Tuning a minibinder against nuclear movement protein nudC

The target is nuclear movement protein nudC from leotiomyceta, possibly just one domain of it.

Target sequence: MADVKEPTPQEEATAKAKEAEEQAALPYKWTQTIGDLDITLEVPGNLKGRDLKVEIKKKSLVLGIKGQEPIISGDFPHEIHVDDSTWTLTSSPSGTKTLELHLDKINKMEWWAHVITSAPKIDITKITPENSKLGDLDGETRGMVEKMMYDQRQKEMGQPTSDEQKKVDMLENFKKQHPEMDFSKAKMN

Starting binder: QLSVRQRVRIVYSLIKALRRARRAYYEAAASGDPEEARELYRLVRFLERILDRFAEENPDIEFQQ

Structure prediction before any mutation:
């Protein structure tokens, strides 16, 4: 007699294999942290960004190549910050391009079981603590951003004046008002 | 040197900062605080120049500001 409430190790392995098969059959790959979600798919290497249709809305997504049927078209199970979400198109040595979407979750305290409500779900009870750490820049990457901002500022300030010091003080006040922008150091001409 | 993945995450972070700065600029302009709006415009332009330079140095990564 089967124990339908307490799965055996074999039943757990079978369920995990089925989930992996269903996820592998999707036309995209995806990963998440508690705060954001990345969607990745390959497209032909001759495409430019203007050849793509990427409509990221608060609760829905349309993604494909202009003039063709959408690759993804459906509703998210939860809401995203549209303005904090974006996409990139990256060339690879293989000659294809990788289209990646970075979605910023509105609710940063819930896991998504799927990206699109019509897609097969994953078991979110199996998400490990290490997966919850993703989403921030690592120390090396953060250091490079800080260097880029410093170098740009130095380039623009080649001959500092008393007015330029006053502008630096004003930027320090902006940083105090916006602590969420840890790497935003700026001075403008 | 940084991997492609690291560089993509840099651009996500910079675009997020830029779009937040743009929102703050429009809010300051709408509220009639011209000194704050002027400083935020300078921040927006600074971030745009950083992203322009990133695009020049990383032609393998296409993105939209």
């Amino acid at each position: 007699m089967a124990d339908v409430k307490e799965p055996t190790p074999q039943e757990e392995a079978t369920a995990k294999a089925k989930e992996a098969e269903e996820q592998a059959a999707l036309p995209y790959k995806w990963t998440q942290t508690i705060g954001d979600l990345d969607i990745t798919l390959e497209v032909p290497g001759n495409l430019k960004g203007r050849d793509l249709k990427v409509e990221i809305k608060k609760k829905s997504l349309v993604l494909g190549i202009k003039g063709q049927e959408p690759i993804i078209s459906g509703d998210f199970p939860h809401e995203i910050h549209v303005d904090d979400s974006t996409w990139t198109l990256t060339s690879s040595p293989s000659g294809t391009k990788t289209l990646e979407l970075h979605l910023d979750k509105i609710n940063k305290m819930e896991w998504w079981a799927h990206v699109i409500t019509s897609a097969p779900k994953i078991d979110i009870t199996k998400i490990t603590p290490e997966n919850s750490k993703l989403g921030d820049l690592d120390g090396e990457t953060r250091g490079m951003v800080e260097k880029m901002m410093y170098d740009q500022r130095q380039k623009e300030m080649g001959q500092p004046t008393s007015d330029e010091q006053k502008k630096v003080d004003m930027l320090e006040n902006f940083k105090k008002q916006h602590p969420e922008m840890d790497f935003s150091k700026a001075k403008m001409n | 040197q940084l991997s492609v993945r690291q560089r993509v995450r840099i651009v996500y972070s910079l675009i997020k900062a830029l779009r937040r700065a743009r929102r703050a600029y429009y809010e300051a302009a709408a509220s009639g605080d011209p000194e704050e709006a002027r400083e935020l415009y300078r921040l927006v332009r600074f971030l745009e120049r950083i992203l322009d330079r990133f695009a020049e140095e990383n032609p393998d990564i296409e993105f939209q500001q």

Every structure and binding effect described here is a plausible estimate from a prediction model, and none has been measured.

1. The first variant makes the binder swaps L2→W, Y41→K, L43→V and R49→E. Near the N-terminus, L2 rests against target E140 and M144. In helix 2, Y41 has no lasting contact, L43 touches target F174, and R49 forms a salt bridge with target E156. The variant ranks about level with the start, which is kept. The pose shifts: W2 retains only target M144, K41 and V43 hold nothing, and E49 sits near the like charge of target E156. The contacts don't explain why this costs so little.

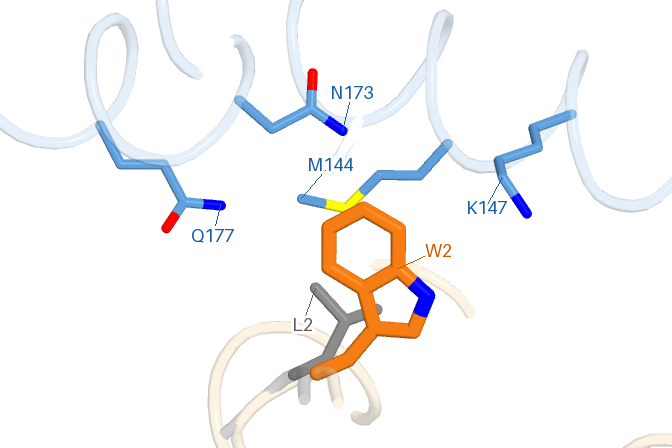
L2→W near target M144 and K147, with the old binder overlaid on the new pose (old side chain gray, new one orange, target residues blue). The close-ups each come from a single predicted structure, whose polar contacts are dashed; a bond that most other predictions lack is treated as absent in the text.

2. R53→N shortens a helix 2 side chain that only grazes target Q152. It ranks higher and becomes the best design so far. N53 hydrogen-bonds to Q152, probably because the short amide is better placed than a long, flexible arginine to meet another amide. Helix 1 also adjusts, with binder I10 trading target T141 for M148 and binder L14 reaching target V145.

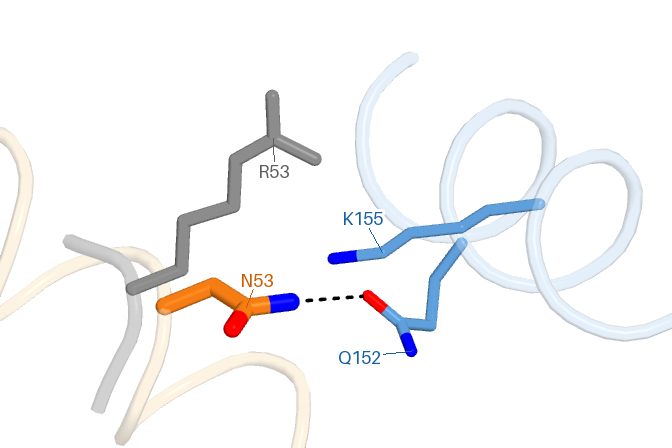
R53→N beside target Q152 and K155.

3. S13→L replaces a helix 1 serine that brushes target T141 and V145. The swap is expected to hurt, so serine stays. L13 lies against target T141, R142 and V145, and binder R9 picks up T141 as well. These gains don't account for the drop, a reminder that more contact need not mean a better design.

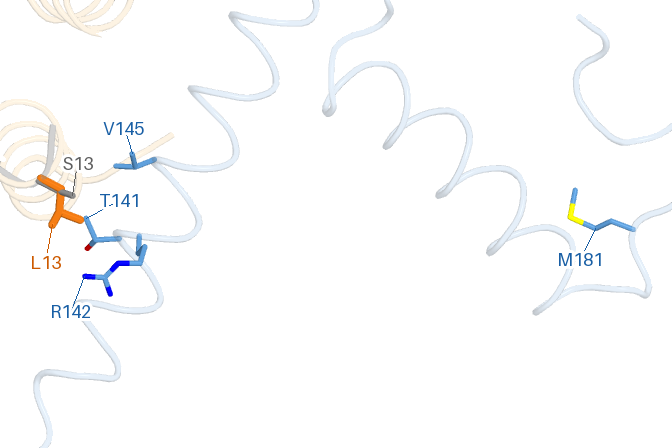
S13→L with target T141, R142 and V145.

4. This variant combines Y12→F, S13→A, F46→I and R49→K. In helix 1, Y12 covers the target's strand residues T86, T88, E100 and H102, hydrogen-bonding to T88 and E100, while S13 skims target T141 and V145. In helix 2, F46 leans on target M149, Q152 and R153, and R49 pairs with target E156. The ranking hardly moves, and nothing is kept. F12 loses the hydrogen bonds but adds target W87, A13 has no stable partner, and I46 and K49 touch only target Q152. New contacts from binder L47 and I50 to the target's methionines may offset the losses.

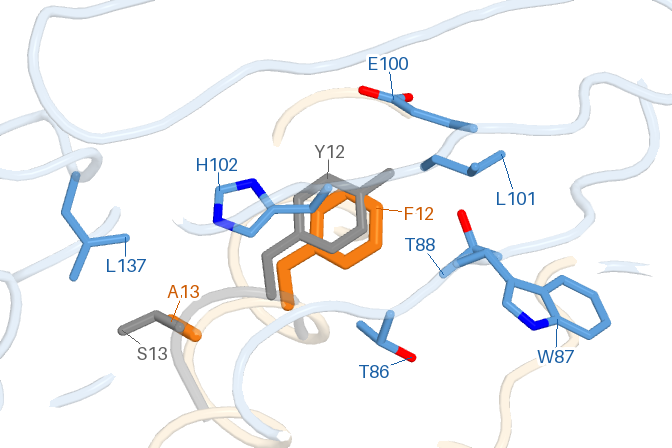
Y12→F and S13→A with target T86, W87, T88, E100, H102 and L137.

5. Next come A17→L, F54→V, D60→N and E62→I. A17 in helix 1 has no regular partner, and F54 in helix 2 just reaches target M148. In the binder's tail, D60 and E62 make backbone hydrogen bonds with target S91 and L89 respectively, and E62 also bonds to the backbone of target G49. The set ranks lower and is dropped. The backbone pairing survives, but isoleucine cannot supply the bond to G49. L17 and V54 make only glancing contact with target V145 and M148. The lost bond is a possible cause, though no swap is isolated.

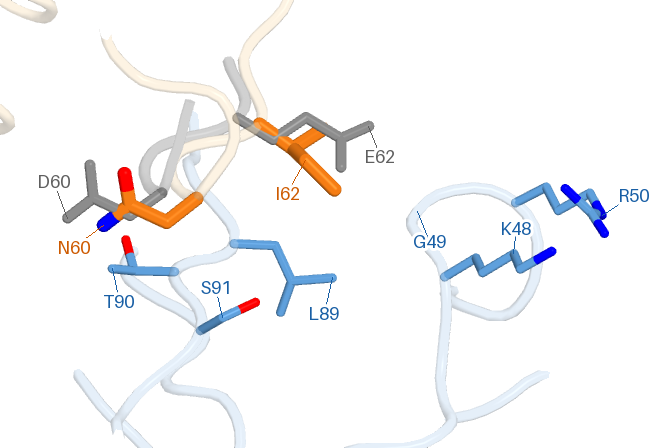
E62→I and D60→N near target G49, L89 and S91.

6. Y12→F alone removes the hydroxyl that bonds to target T88 and E100. It makes no real difference, so the best design so far keeps tyrosine. The ring still covers target T86, T88, E100 and H102 and now meets W87. The hydrogen bonds seem to bring little net benefit, perhaps because water can satisfy the same groups.

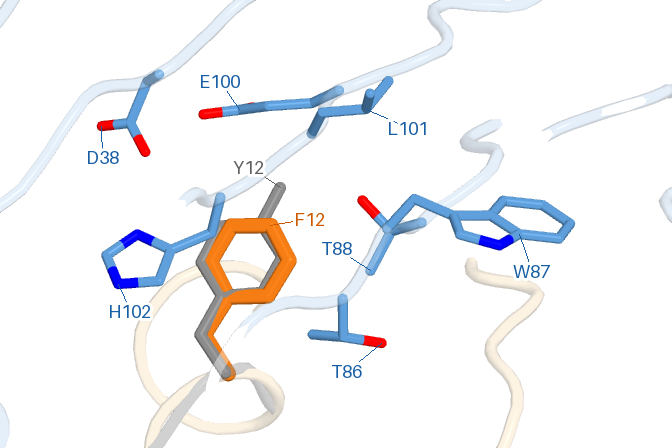
Y12→F against target T86, W87, T88, E100 and H102.

7. Here Y12→F joins S13→L, F46→L and I50→V. Y12 sits on the target's strands and S13 lightly meets target T141 and V145. F46 and I50 share target M149 and Q152, with F46 extending to R153. The result is a tie, and the swaps are set aside. F12 and L13 repeat their earlier contacts, L46 keeps the phenylalanine's partners, and V50 adds target M148. Since L13 alone ranks lower, the accompanying swaps apparently compensate for it.

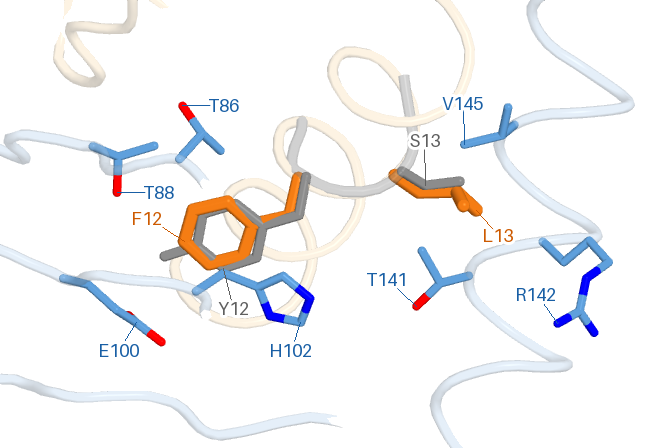
Y12→F and S13→L with target T86, T88, H102, T141, R142 and V145.

8. Y12→F and I50→V now come with L43→E and F46→T. Y12 lies on the target's strands, L43 has no settled contact, and F46 and I50 press against the target helix around M149 and Q152. This combination ranks higher, and all four swaps carry forward. T46 still touches target M149 and Q152 and adds a hydrogen bond to E156. V50 meets target M148 and Q152, binder L47 gains M149, F12 sits as in variant 6, and E43 has no steady partner. A small hydroxyl-bearing residue may suit this polar stretch of the target helix, but the credit can't be divided among the swaps.

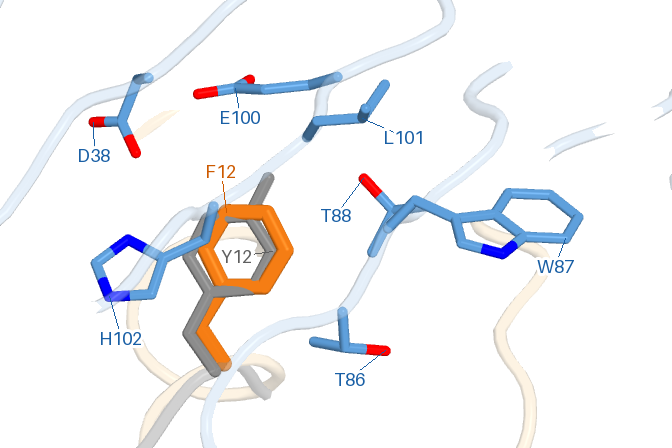
Y12→F amid target T86, W87, T88, E100 and H102.

9. The swaps are F12→Y, S13→L, T46→I and L47→I. F12 covers the target's strands, S13 grazes target T141 and V145, T46 touches target M149 and Q152 and bonds to E156, and L47 rests on M149. No net change is predicted, and none is adopted. Y12 recovers its hydrogen bonds, L13 meets target T141, R142 and V145, and I47 keeps M149. I46 contacts target Q152 and R153 but cannot bond to E156. Elsewhere, binder E43 gains a salt bridge to target R153 while binder R23 loses one to target D84, so gains and losses may cancel.

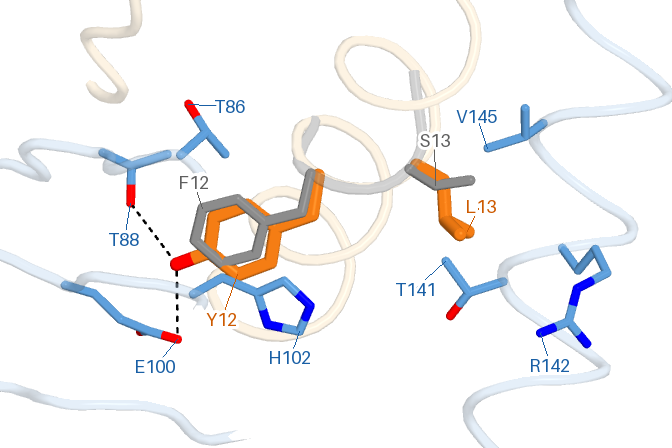
F12→Y and S13→L near target T88, E100, T141, R142 and V145.

10. This variant makes I10→T, L14→H, L47→F and F63→L. In helix 1, I10 nestles against target M144 and M148, and L14 against V145. L47 touches target M149, and the tail's F63 brushes target W87 and T88. It ranks far lower and is discarded. None of the new residues holds a contact, and binder T46 loses its bond to target E156. Putting polar side chains opposite a methionine and valine patch likely undoes the hydrophobic packing, although the bulkier F47 or the tail swap could contribute.

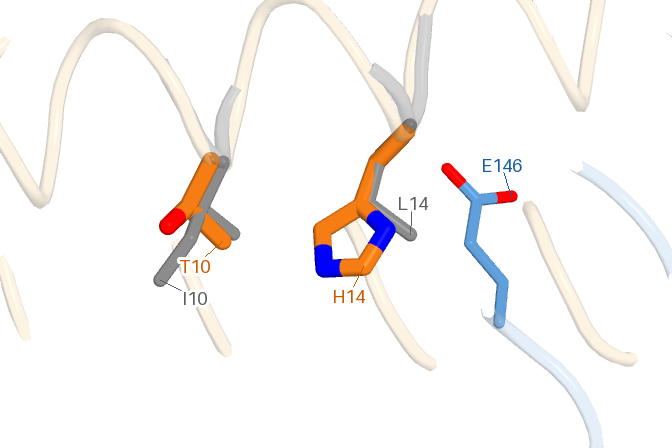
I10→T and L14→H near target E146, with the old binder overlaid on the new pose.

11. F12→Y, L14→A, R20→K and D60→E are tried together. F12 lies on the target's strands, L14 touches target V145, R20 in helix 1 pairs with target D84, and D60 bonds through its backbone to target S91. The variant ranks about the same and is not kept. Y12 regains its hydrogen bonds, A14 still reaches V145, and E60 preserves the backbone bond, while K20 loses the salt bridge. In this combination, at least, that bridge and a large side chain at binder position 14 both look dispensable.

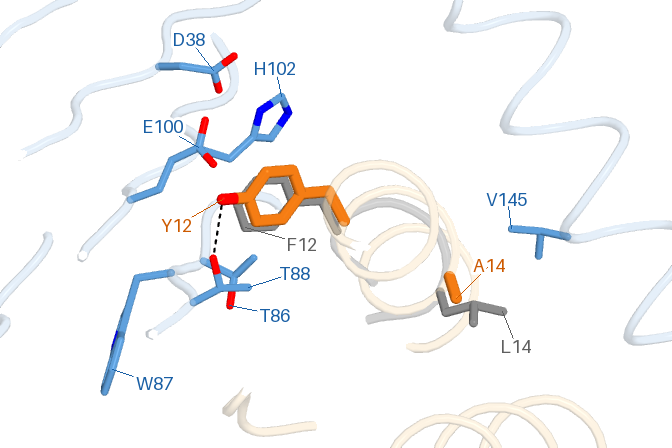
F12→Y and L14→A with target T86, T88, E100, H102 and V145.

12. The next set is F12→N, I15→T, R23→T and D60→L. Along helix 1, F12 spans the target's strands, I15 touches target T86, and R23 forms salt bridges with target D83 and D84. D60 pairs with the backbone of target S91. These swaps are expected to hurt badly and are dropped. The binder can no longer be placed reliably, so there are no new contacts to interpret. Weakening several helix 1 anchors at once is a plausible explanation.

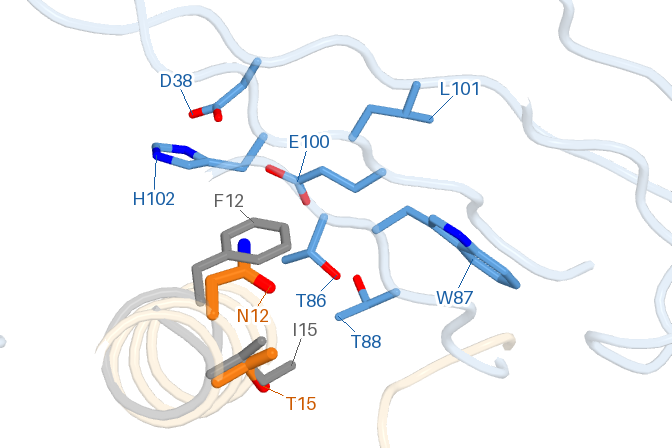
F12→N and I15→T near target T86, T88 and H102, with the variant overlaid on the earlier design's pose.

13. E36→A removes a charge from helix 2 at a position with no persistent target contact. The effect is neutral, and glutamate stays. A36 doesn't engage the target either, which probably explains the indifference.

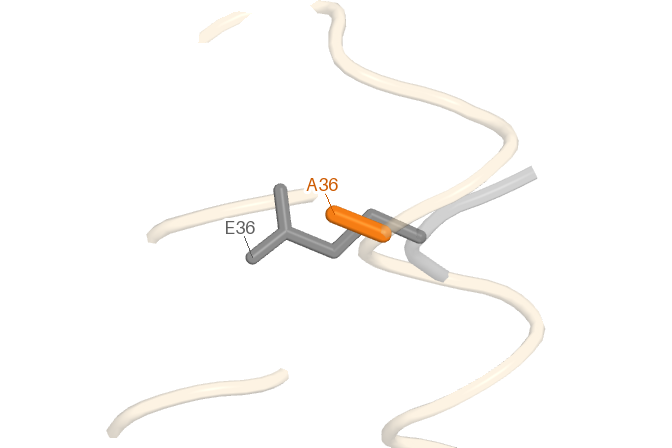
E36→A, with no target residue close enough to draw.

14. F12→Y alone restores the hydroxyl on the ring that covers target T86, W87, T88, E100 and H102. It ranks level with the best design so far, which keeps phenylalanine. Y12 bonds to target T88 and E100 again and gives up W87. As in variant 6, the two rings appear interchangeable.

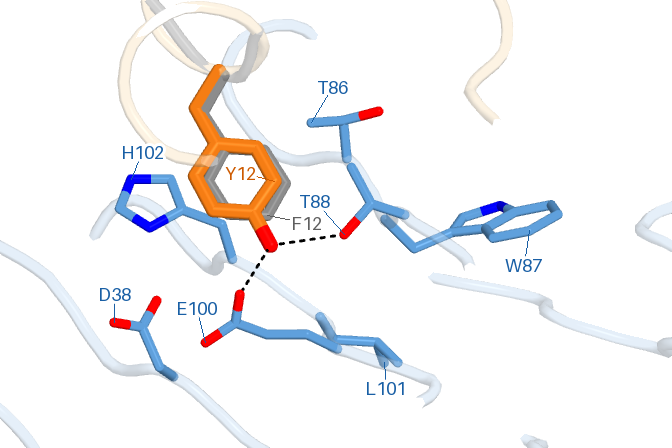
F12→Y against target T86, W87, T88, E100 and H102.

15. This variant carries R5→K, S13→L, L47→T and Q64→K. R5 in helix 1 currently has no stable partner, S13 skims target T141 and V145, L47 rests on target M149, and the tail's Q64 grazes target T86 and W87. The set is expected to help and becomes the best design so far. K5 forms a salt bridge with target E100, while T47 and K64 keep their predecessors' contacts. L13 meets target T141, R142 and V145, and binder Q6, R9 and I10 also close on T141, though binder Q6 and N53 lose their hydrogen bonds. The new bridge and closer helix 1 packing may explain the gain, but variant 3 suggests that any benefit from L13 depends on the surrounding sequence.

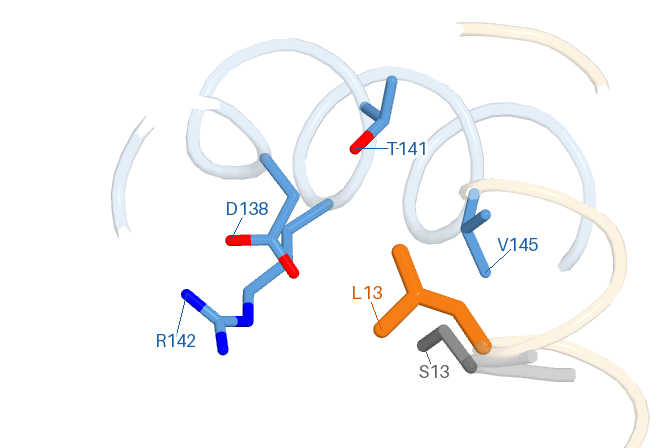
S13→L among target D138, T141, R142 and V145.

16. R49→K changes a helix 2 residue that lies along target E156 and forms a salt bridge with it. The ranking holds steady, so arginine remains. K49 touches target Q152 instead. Together with variants 1 and 4, this suggests the bridge contributes little.

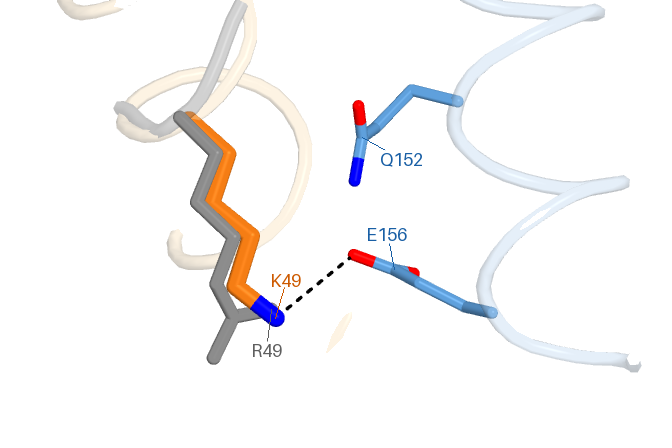
R49→K beside target Q152 and E156.

17. F12→N alone takes away the ring lying across target T86, W87, T88, E100 and H102. The variant ranks about the same, and F12 is retained. N12 hydrogen-bonds to target T86, and binder V11 loses touch with target T88. The ring is apparently not essential in this design. The fall in variant 12 may therefore reflect its other swaps, their combination with N12, or a less forgiving parent design.

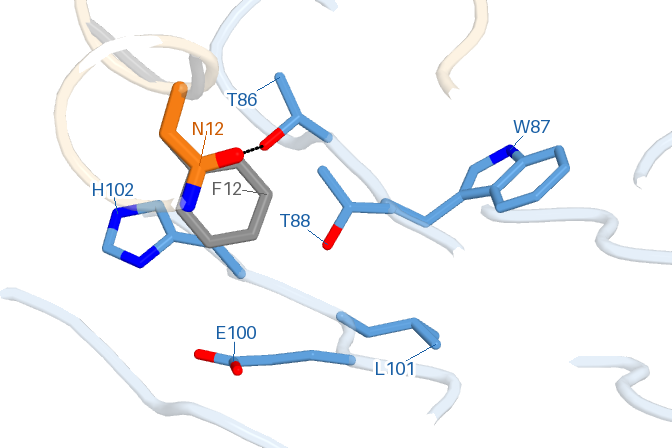
F12→N with target T86, W87, T88, E100 and H102.

18. Here the swaps are I10→T, K16→F, T46→S and F54→Y. I10 sits among target T141, M144, V145 and M148, and K16 in helix 1 touches target D84 and pairs with D104. T46 contacts target Q152 and bonds to E156, while F54 leans on target M148. The variant ranks lower and is rejected. T10 keeps only M144, and F16 spreads over target D84, S85, T86 and H102 at the cost of the salt bridge. Binder R20 also loses its bridge to D84. S46 keeps the hydrogen bond and Y54 keeps M148, so thinner hydrophobic packing and lost charge pairing are the likelier causes.

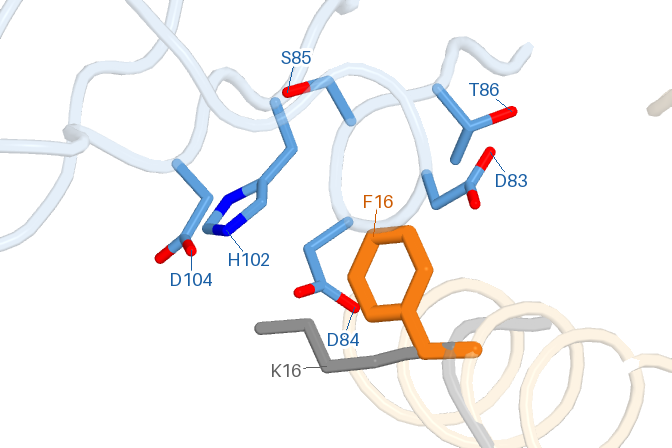
K16→F near target D84, S85, T86, H102 and D104.

The overall best is variant 15, which ranks far higher than the start. It carries R5→K, Y12→F, S13→L, L43→E, F46→T, L47→T, I50→V, R53→N and Q64→K.

Final binder: QLSVKQRVRIVFLLIKALRRARRAYYEAAASGDPEEARELYREVRTTERVLDNFAEENPDIEFKQ

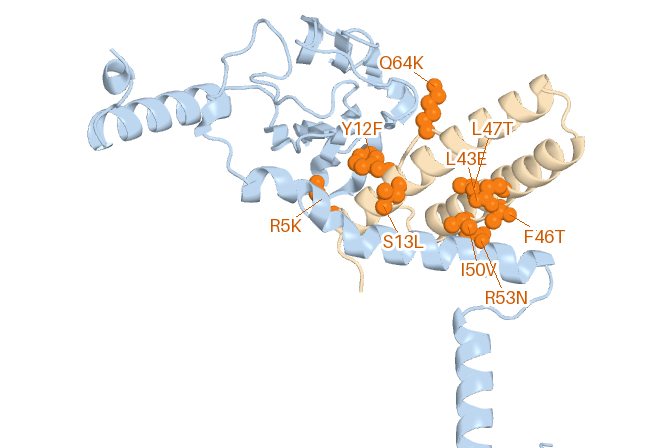
The final complex, with the target pale blue, the binder pale orange and the side chains that differ from the start as orange spheres.

Against this target, the predictions favor a hydrophobic binder face over target M144, V145, M148 and M149. Binder I10 is central, supported by L14, V50 and F54. Both variants with threonine at position 10 rank lower, although each includes other swaps. Position 14 tolerates alanine, and position 47 keeps its contact as leucine, isoleucine or threonine. Leucine at 13 adds packing but is favored only in combination.

Further along helix 1, the predictions favor positive side chains at binder 16, 19 and 23 facing the acidic region of target D83, D84 and D104, with binder I15 against target T86. Position 12 accepts phenylalanine or tyrosine, and even asparagine in the final design. On helix 2, the favored designs put short polar residues, T46 and N53, near target Q152 and E156, while position 49 is permissive. The tail pairs its backbone with target L89 and S91, and binder E62 adds a hydrogen bond to target G49 that may be worth preserving.

The predictions argue against making binder positions 10 and 14 polar, stripping several helix 1 anchors together, or assuming that a larger side chain will help simply because it touches more of the target.